Mutating a nanobody against ribosomal protein bL21

The starting design is a nanobody modelled against the strands of bL21, a protein of the large subunit of the bacterial ribosome. Every structure and every verdict on binding here comes from computation rather than experiment.

Target sequence: MYAVIESGGKQHRVVEGETLKLEKIDVPTGGSIEFDRVLLIGGDSVKIGTPLVAGGKVTAEVVAHGRHGKIKIVKFNRRKHYRRETGHRQWYTEVKITGITA

Starting nanobody: QVQLQESGGGLVQPGGSLRLSCAASGSISNIFLMGWYRQTPGNQRELVATILDDGETTYADSLKGRFTISRENAENTVYLQMNSLKPEDTAIYYCKYLEMRSRTYLEPYWGQGTQVTVSS

Computed backbone of the complex, before any changes:
């Protein structure tokens, strides 16, 4: 059984027990998260949200917070002049999926 | 930059049929989900049908088998065959794709919409 969730303006396909990196979520390491924006639940059968799956929930535990590494390959150096001048690494929140409720 | 464009909408009489199509411009690969949604003024966008990359289809219960979704993976195109059309099917129809950018990350794309009008 898997789910598609929306978090941080992005959509993620998740399964129970999986870890993944998400847009920063302001929850301490070891804290619990409940994702209530579930767009799809799949497996033996599929539930599609309109736009959300009624009663769909995904739970997770925060494993870590970190920053993405900078890409230093030449092709990124001048693609967006003002973006390169800021040089910021994006923060992420790594979570472990603890449950999917249909 | 990927853009989706619907075609095949228009004016049709009750009981008639239309076939919608949606094509992607730009580079897109590994499309997990293709689907159709519809919206009337003042209401939320509602599911019509979806088809997954394994061929599994889902339809809104209200359609009663009148609509059929299909996809052409080689051309990244999705179709909606609409039969036995009723005035209640009048809406703007939008296509949606979910591209699997990685094992856990899906990129959504929406079309601009095509009007379907079913009137006497």
């Amino acid at each position: 059984m898997y789910a598609v969730i929306e978090s941080g303006g992005k959509q993620h396909r998740v399964v129970e027990g999986e870890t993944l990196k998400l847009e920063k979520i302001d929850v301490p390491t070891g804290g619990s998260i409940e994702f209530d924006r579930v767009l799809l639940i799949g497996g033996d059968s599929v539930k599609i949200g309109t736009p959300l799956v009624a009663g769909g929930k995904v739970t997770a535990e925060v494993v870590a917070h970190g920053r993405h590494g900078k890409i230093k390959i030449v092709k990124f150096n001048r693609r967006k002049h003002y973006r390169r001048e800021t040089g910021h690494r994006q923060w992420y929140t790594e979570v472990k999926i603890t449950g999917i409720t249909a | 930059q990927v853009q989706l464009q619907e075609s095949g909408g228009g004016l049709v009489q009750p009981g008639g049929s239309l076939r919608l199509s949606c094509a992607a411009s730009g580079s897109i690969s590994n499309i997990f989900l293709m689907g159709w949604y519809r919206q009337t003024p003042g209401n939320q966008r509602e599911l019509v049908a979806t088809i997954l990359d394994d061929g599994e289809t889902t339809y809104a219960d209200s359609l009663k088998g009148r609509f059929t979704i299909s996809r052409e993976n080689a051309e990244n195109t999705v179709y909606l065959q609409m039969n036995s059309l009723k005035p209640e099917d009048t809406a703007i129809y939008y296509c949606k794709y979910l591209e699997m950018r990685s094992r856990t990350y899906l990129e959504p794309y929406w079309g601009q919409g095509t009007q379907v009008t079913v009137s006497s």

Residues are numbered sequentially along each chain, without an antibody scheme. The nanobody's CDR3 loop runs alongside a target strand, with Thr104 and Leu106 making backbone hydrogen bonds to the target's Arg13 and Gln11. Nearby, the binder's Arg103 forms a salt bridge with target Glu18, and Phe32 of CDR1 rests on target Tyr2. CDR2 and the framework residue Leu47 cover a hydrophobic patch formed by the target's Val46 and Ile48.

All mutations are in the nanobody. Each mutant is built from and compared with the parent sequence, meaning the best design so far.

1. Thr58 in CDR2 lies against the target's Ile48. Is the nanobody a worse binder after Thr58 to Asp? Prediction: Yes, it binds far worse, and the mutation is dropped. No reliable binding position emerges. A likely reason is that aspartate brings a charge to a hydrophobic patch, where it would shed water without gaining a partner.

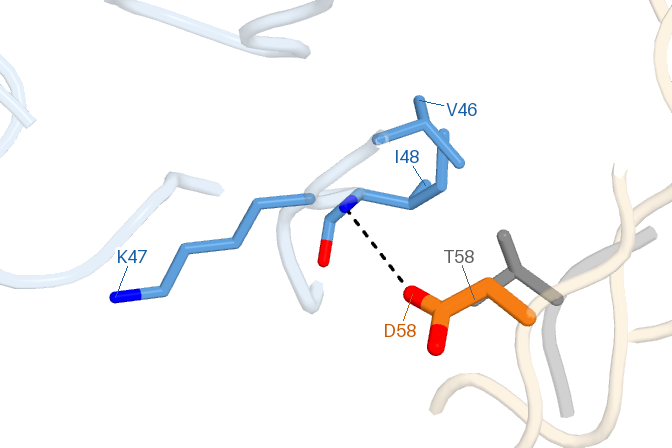
Thr58 to Asp beside target Val46, Lys47 and Ile48, with the old side chain gray, the new one orange and target residues blue. These views use one predicted model apiece and draw its polar contacts as dashes; the text goes by what most predictions agree on, which may be fewer bonds.

2. Tyr105 in CDR3 leans on the target's Lys10. Tighter or looser binding after Tyr105 to Asp? Prediction: Tighter, and this mutant becomes the parent sequence. Asp105 trades the contact with Lys10 for a hydrogen bond to target His12. That bond may help, though a negative charge may simply suit this rather basic stretch of the target better than an aromatic ring does.

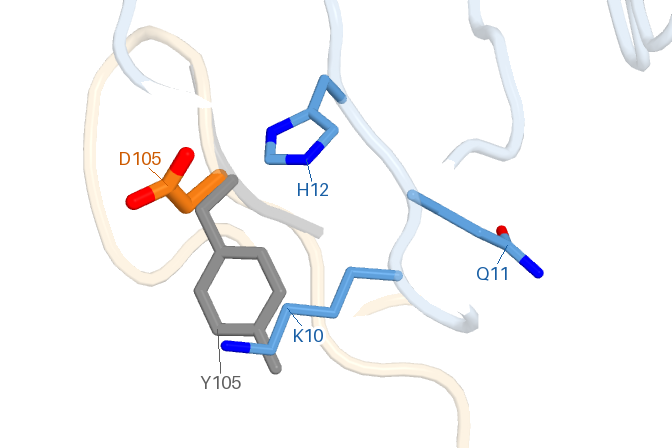
Tyr105 to Asp, with target Lys10, Gln11 and His12.

3. Thr104 in CDR3 bonds through its backbone to the target's His12 and Arg13, and touches Leu20. Does Thr104 to His weaken or strengthen the grip? Prediction: It strengthens it, so His104 joins the parent sequence. The histidine preserves those contacts, and also lies against target Glu18 and hydrogen-bonds to it. The gain probably comes from a polar ring that reaches a partner the short threonine does not.

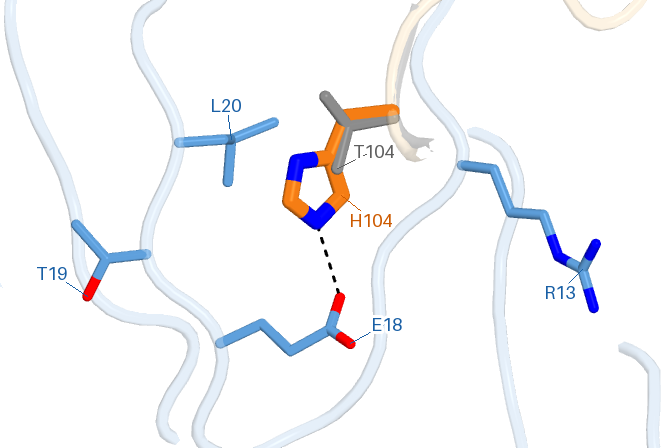
Thr104 to His, with target Arg13, Glu18, Thr19 and Leu20.

4. Back in CDR2, Thr58 still sits on the target's Ile48. Does Thr58 to Val make a worse binder than the parent sequence? Prediction: No, it binds about the same, and Thr58 stays. Valine touches both Val46 and Ile48 of the target, and the binder's Glu56 gains a hydrogen bond to the Val46 backbone. Replacing a hydroxyl with a methyl seems acceptable on this patch, but the added contacts bring no clear benefit.

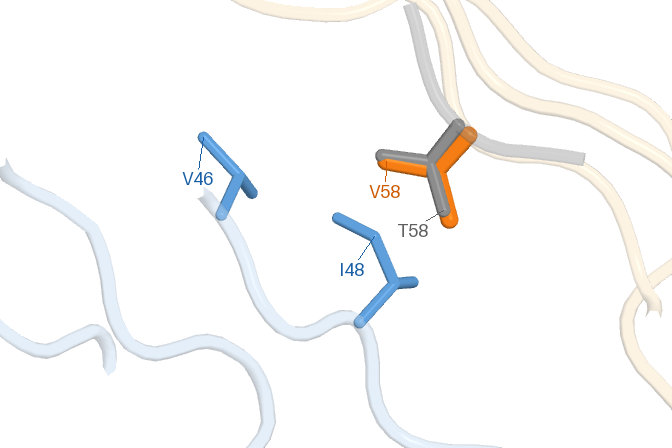
Thr58 to Val, with target Val46 and Ile48.

5. Leu33 in CDR1 only grazes the target's Leu40 and Ile48, and Leu98 in CDR3 just brushes its Gln11. Tighter or looser after Leu33 to Pro and Leu98 to Ile? Prediction: Far looser, and neither is kept. The complex has no dependable arrangement. Proline restricts the backbone and removes a hydrogen-bond donor, so it may distort the nanobody next to Phe32, but its effect cannot be separated from that of Ile98.

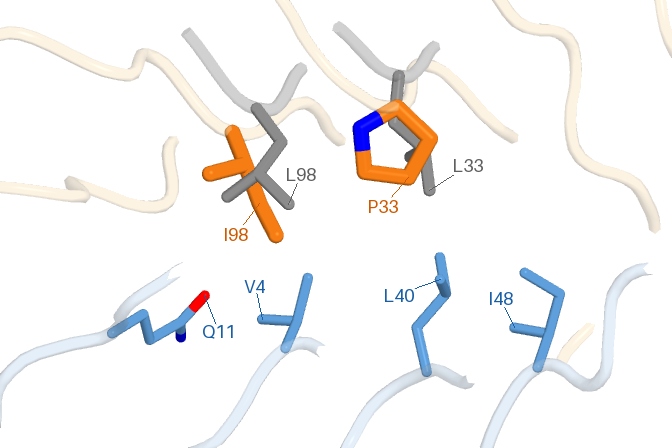
Leu33 to Pro and Leu98 to Ile, overlaid on the parent's pose, with target Val4, Gln11, Leu40 and Ile48.

6. His104 contacts the target's His12, Arg13, Glu18 and Leu20, while Asp105 bonds to His12. Do His104 to Tyr and Asp105 to Gln weaken or strengthen the hold? Prediction: They weaken it greatly, and the parent sequence stands. The mutant cannot be placed with confidence. Tyrosine may be too long for the space by Glu18, and glutamine gives up the negative charge; either could be responsible.

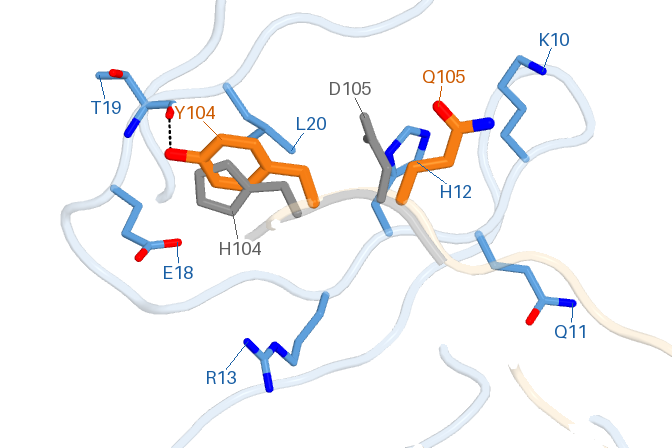
His104 to Tyr and Asp105 to Gln, with target Lys10 through Arg13 and Glu18 through Leu20.

7. Thr58 meets target Ile48, Leu98 skims target Gln11, and His104 has its hydrogen bond to target Glu18. Is binding worse after Thr58 to Phe, Leu98 to Val and His104 to Thr? Prediction: Yes, it is worse, and all three are discarded. Phe58 covers target Val46 and Ile48, and Val98 still hardly reaches Gln11. Thr104 keeps the backbone bonds but loses Glu18. Since this reverses the favorable third mutation, it plausibly explains some of the decline, although the other two may contribute.

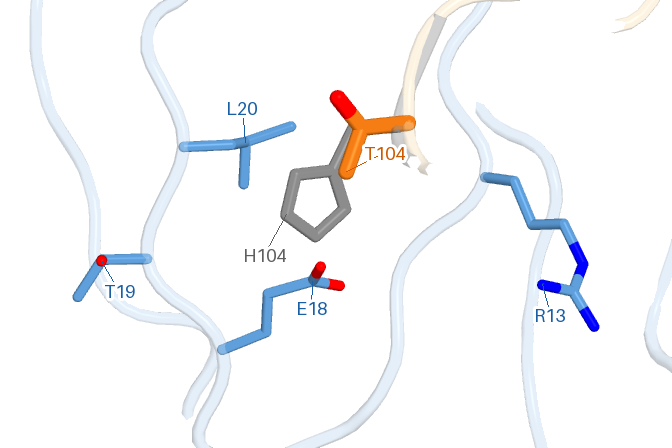
His104 to Thr, with target Arg13, Glu18, Thr19 and Leu20.

8. Leu52 in CDR2 rests on target Val46. Leu106 in CDR3 nestles among target Val4, Gln11 and Arg13, pairing its backbone with Gln11. Tighter or looser after Leu52 to Phe and Leu106 to Asp? Prediction: Much looser, so both leucines remain. There is no trustworthy complex to inspect. A charge against the nonpolar Val4 is likely to be costly, even with Arg13 nearby, and the larger Phe52 could also crowd Val46.

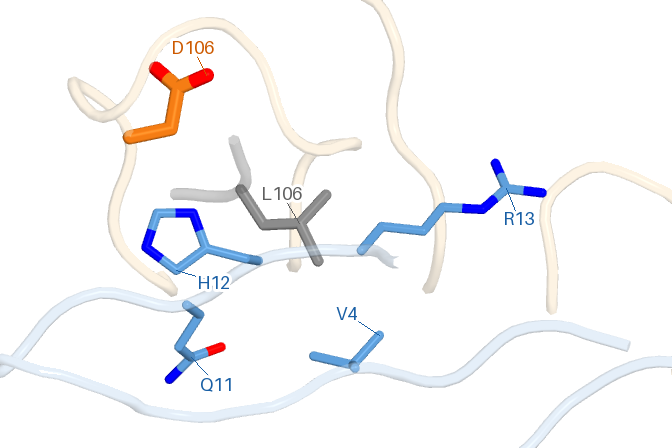
Leu106 to Asp, overlaid on the parent's pose, with target Val4, Gln11, His12 and Arg13.

9. Asn30 in CDR1 makes no lasting contact, Glu56 in CDR2 lies on target Val46, and Asp105 bonds to target His12. Do Asn30 to Ser, Glu56 to Thr and Asp105 to Glu weaken or strengthen the grip? Prediction: Neither, it is essentially unchanged, and the parent sequence is retained. Ser30 also lacks a steady partner, Thr56 keeps Val46, and Phe32 picks up target Arg13. Glu105 loses the hydrogen bond and only brushes the strand. This hints that charge matters more at position 105 than that particular bond, unless the other changes compensate.

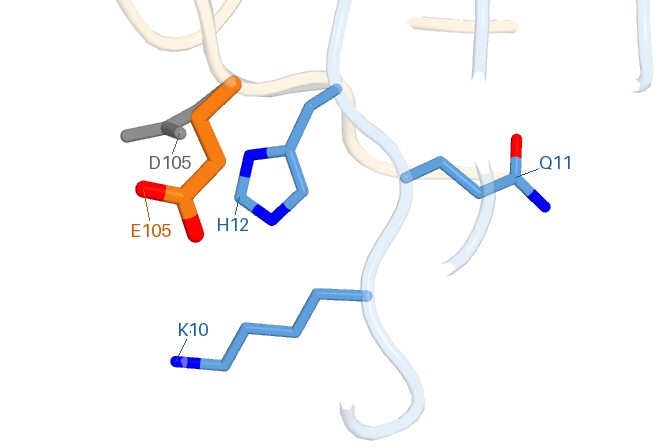
Asp105 to Glu, with target Lys10, Gln11 and His12.

10. Phe32 rests on the target's Tyr2, and His104 fits against its Glu18 and Leu20. Is the nanobody a worse binder after Phe32 to Glu and His104 to Trp? Prediction: Yes, far worse, and the mutant is set aside. It finds no convincing position on the target. Glutamate replaces aromatic packing with a charge, while tryptophan may be bulky enough to disturb the backbone pairing, so both are suspects.

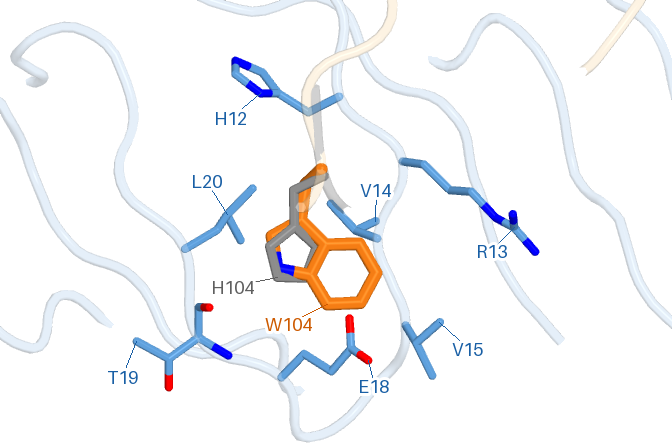
His104 to Trp, overlaid on the parent's pose, with target His12, Arg13, Glu18 and Leu20 among the residues drawn.

11. In CDR3, Met100 lies along target Arg13, Asp105 bonds to target His12, and Pro108 touches target Gln11. Tighter or looser after Met100 to Trp, Asp105 to Glu and Pro108 to Ser? Prediction: Far looser, and nothing is carried forward. The binding geometry is uncertain. Glu105 is tolerated in the ninth mutant, so suspicion leans toward the bulk of Trp100 or the extra flexibility of Ser108.

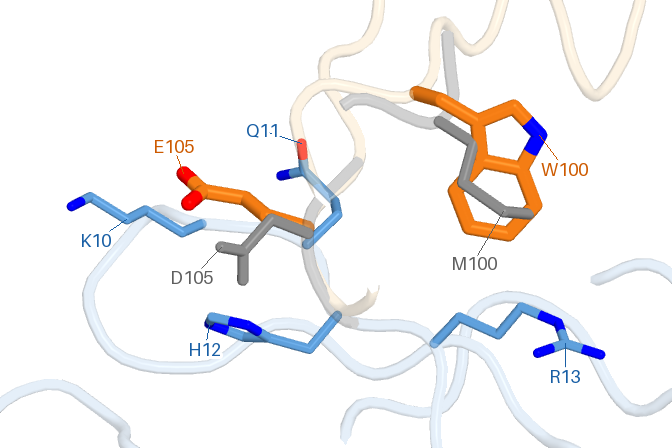
Asp105 to Glu and Met100 to Trp, with target Lys10, Gln11, His12 and Arg13.

12. Glu56, Met100 and Pro108 touch the target's Val46, Arg13 and Gln11, respectively. Do Glu56 to Arg, Met100 to Phe and Pro108 to Val weaken or strengthen the hold? Prediction: They strengthen it, and all three enter the parent sequence. Each keeps its partner, and Arg56 also hydrogen-bonds to the backbone of Gly43 and Asp44 in a target loop. Phe32 gains contact with target Arg13, while His104 loses its backbone bond to target His12. Arginine's long reach may help, as may a flat ring against Arg13, but no single mutation can take the credit.

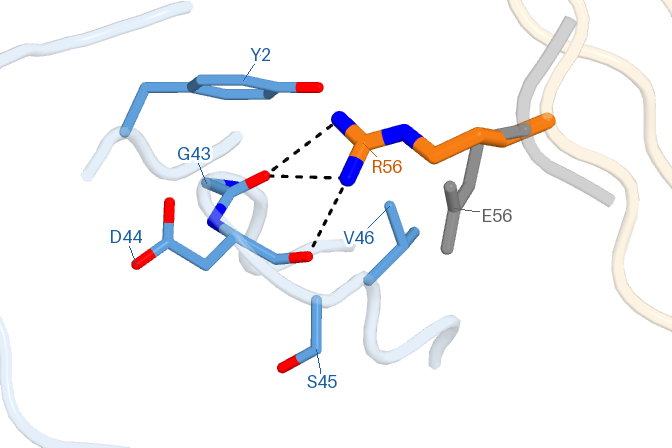
Glu56 to Arg, with target Tyr2, Gly43, Asp44, Ser45 and Val46.

13. Thr58, now with Arg56 nearby, still contacts target Ile48. Does Thr58 to Val make a worse binder in this setting? Prediction: No, it binds about the same, and the parent sequence keeps threonine. Valine again spans target Val46 and Ile48. The two side chains have nearly the same shape, which probably lets them serve equally well.

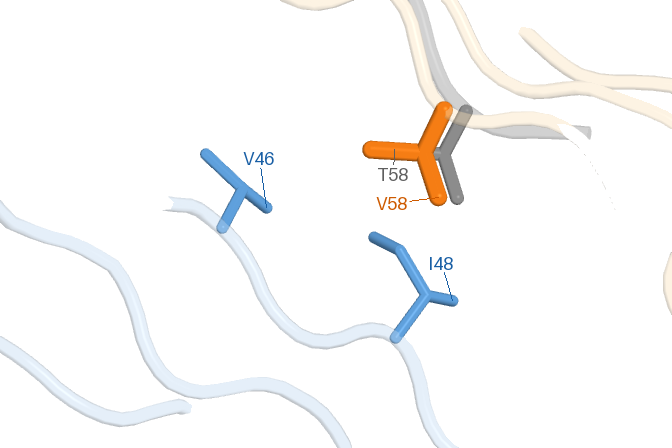
Thr58 to Val beside target Val46 and Ile48.

14. Phe32 now sits among the target's Tyr2, Val4, Arg13 and Leu40, and Arg103 in CDR3 pairs with its Glu18. Tighter or looser after Phe32 to Lys and Arg103 to Leu? Prediction: Much looser, and both are rejected. No well-defined complex results. Lysine would bring a positive charge into a largely nonpolar site next to Arg13, and leucine cannot form the salt bridge. Either change could account for the loss.

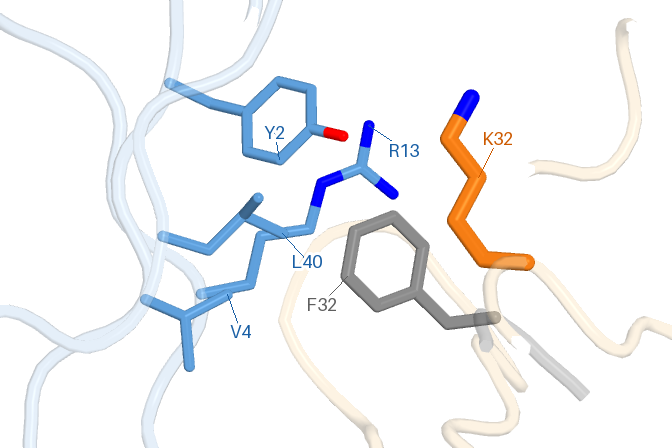
Phe32 to Lys, with target Tyr2, Val4, Arg13 and Leu40.

15. Thr58 rests on target Ile48, and Leu98 scarcely reaches target Gln11. Do Thr58 to Val and Leu98 to Gln weaken or strengthen the grip? Prediction: They strengthen it, and this mutant becomes the parent sequence. Val58 covers target Val46 and Ile48, and Gln98 hydrogen-bonds to Gln11. Elsewhere, His104 gains bonds to the backbone of target Arg13 and Thr19, while Arg56 loses its bond to target Asp44 and Val108 its contact with Gln11. Val58 alone makes little difference to the same parent, so the gain points to Gln98, at least in Val58's company. Its amide probably offers Gln11 the polar partner that leucine cannot.

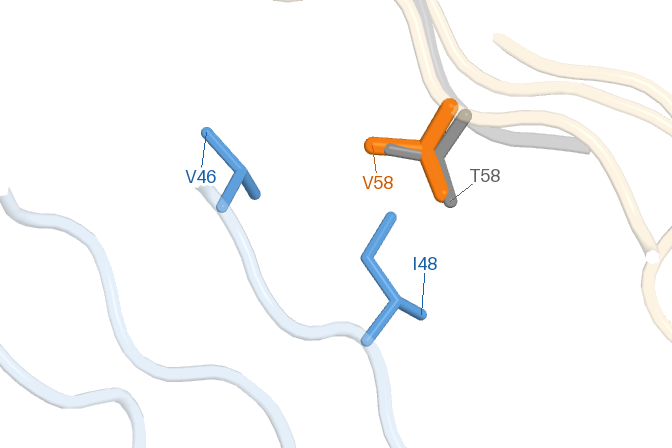
Thr58 to Val, shown with target Val46 and Ile48.

16. Phe32 contacts target Tyr2, Val4 and Leu40, the binder's Thr50 in CDR2 touches target Ile48, and Arg103 pairs with target Glu18. Is binding worse after Phe32 to Tyr, Thr50 to Asn and Arg103 to Trp? Prediction: Yes, far worse, and the parent sequence is unchanged. The mutant has no credible placement. Two mutations add polarity at hydrophobic contacts and the third removes the salt bridge, so any or all may be at fault.

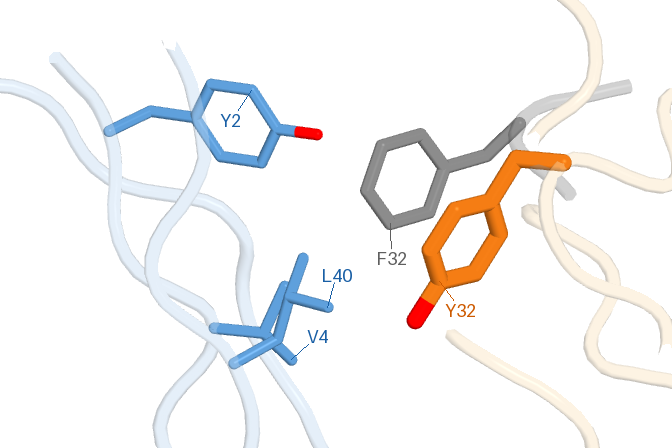
Phe32 to Tyr, with target Tyr2, Val4 and Leu40.

The best design overall is the fifteenth mutant, which differs from the start by Arg56, Val58, Gln98, Phe100, His104, Asp105 and Val108. Its interface is modelled with confidence, and it is predicted to bind far better than the starting nanobody.

Final nanobody: QVQLQESGGGLVQPGGSLRLSCAASGSISNIFLMGWYRQTPGNQRELVATILDDGRTVYADSLKGRFTISRENAENTVYLQMNSLKPEDTAIYYCKYQEFRSRHDLEVYWGQGTQVTVSS

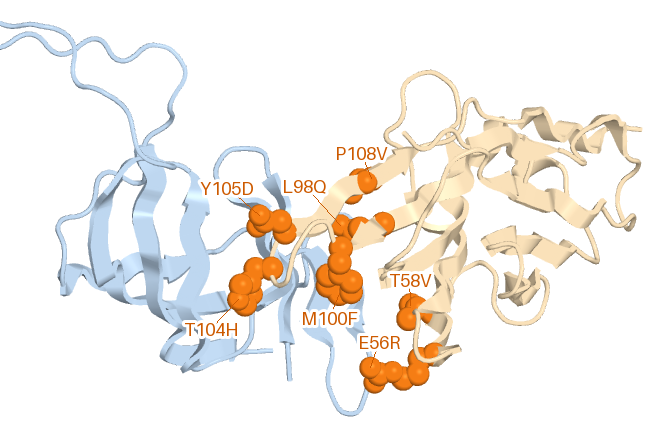
The whole final complex, with the target pale blue, the binder pale orange and the side chains that differ from the start as orange spheres.

Against this target, the predictions favor a CDR3 that pairs its backbone with the target's Gln11 and Arg13 through positions 106 and 104. Around that pairing they favor matched polar side chains: glutamine at 98 for target Gln11, histidine at 104 by target Glu18 and Thr19, and an acidic residue at 105 near target Lys10 and His12. The best design also keeps the salt bridge from Arg103 to Glu18 and lays Phe100 against Arg13, though neither is tested alone.

The hydrophobic contacts come from Phe32 on target Tyr2, Val4 and Leu40, from Leu106 on Val4, and from binder positions 47, 50, 52 and 58 over target Val46 and Ile48. Threonine or valine serves at 58, and arginine at 56 can reach the neighboring target loop. The clearest thing to avoid is aspartate at 58. With less certainty, because the mutations come in groups, the predictions also disfavor charges at 32 and 106, proline at 33, rings larger than histidine at 104, and the loss of Arg103.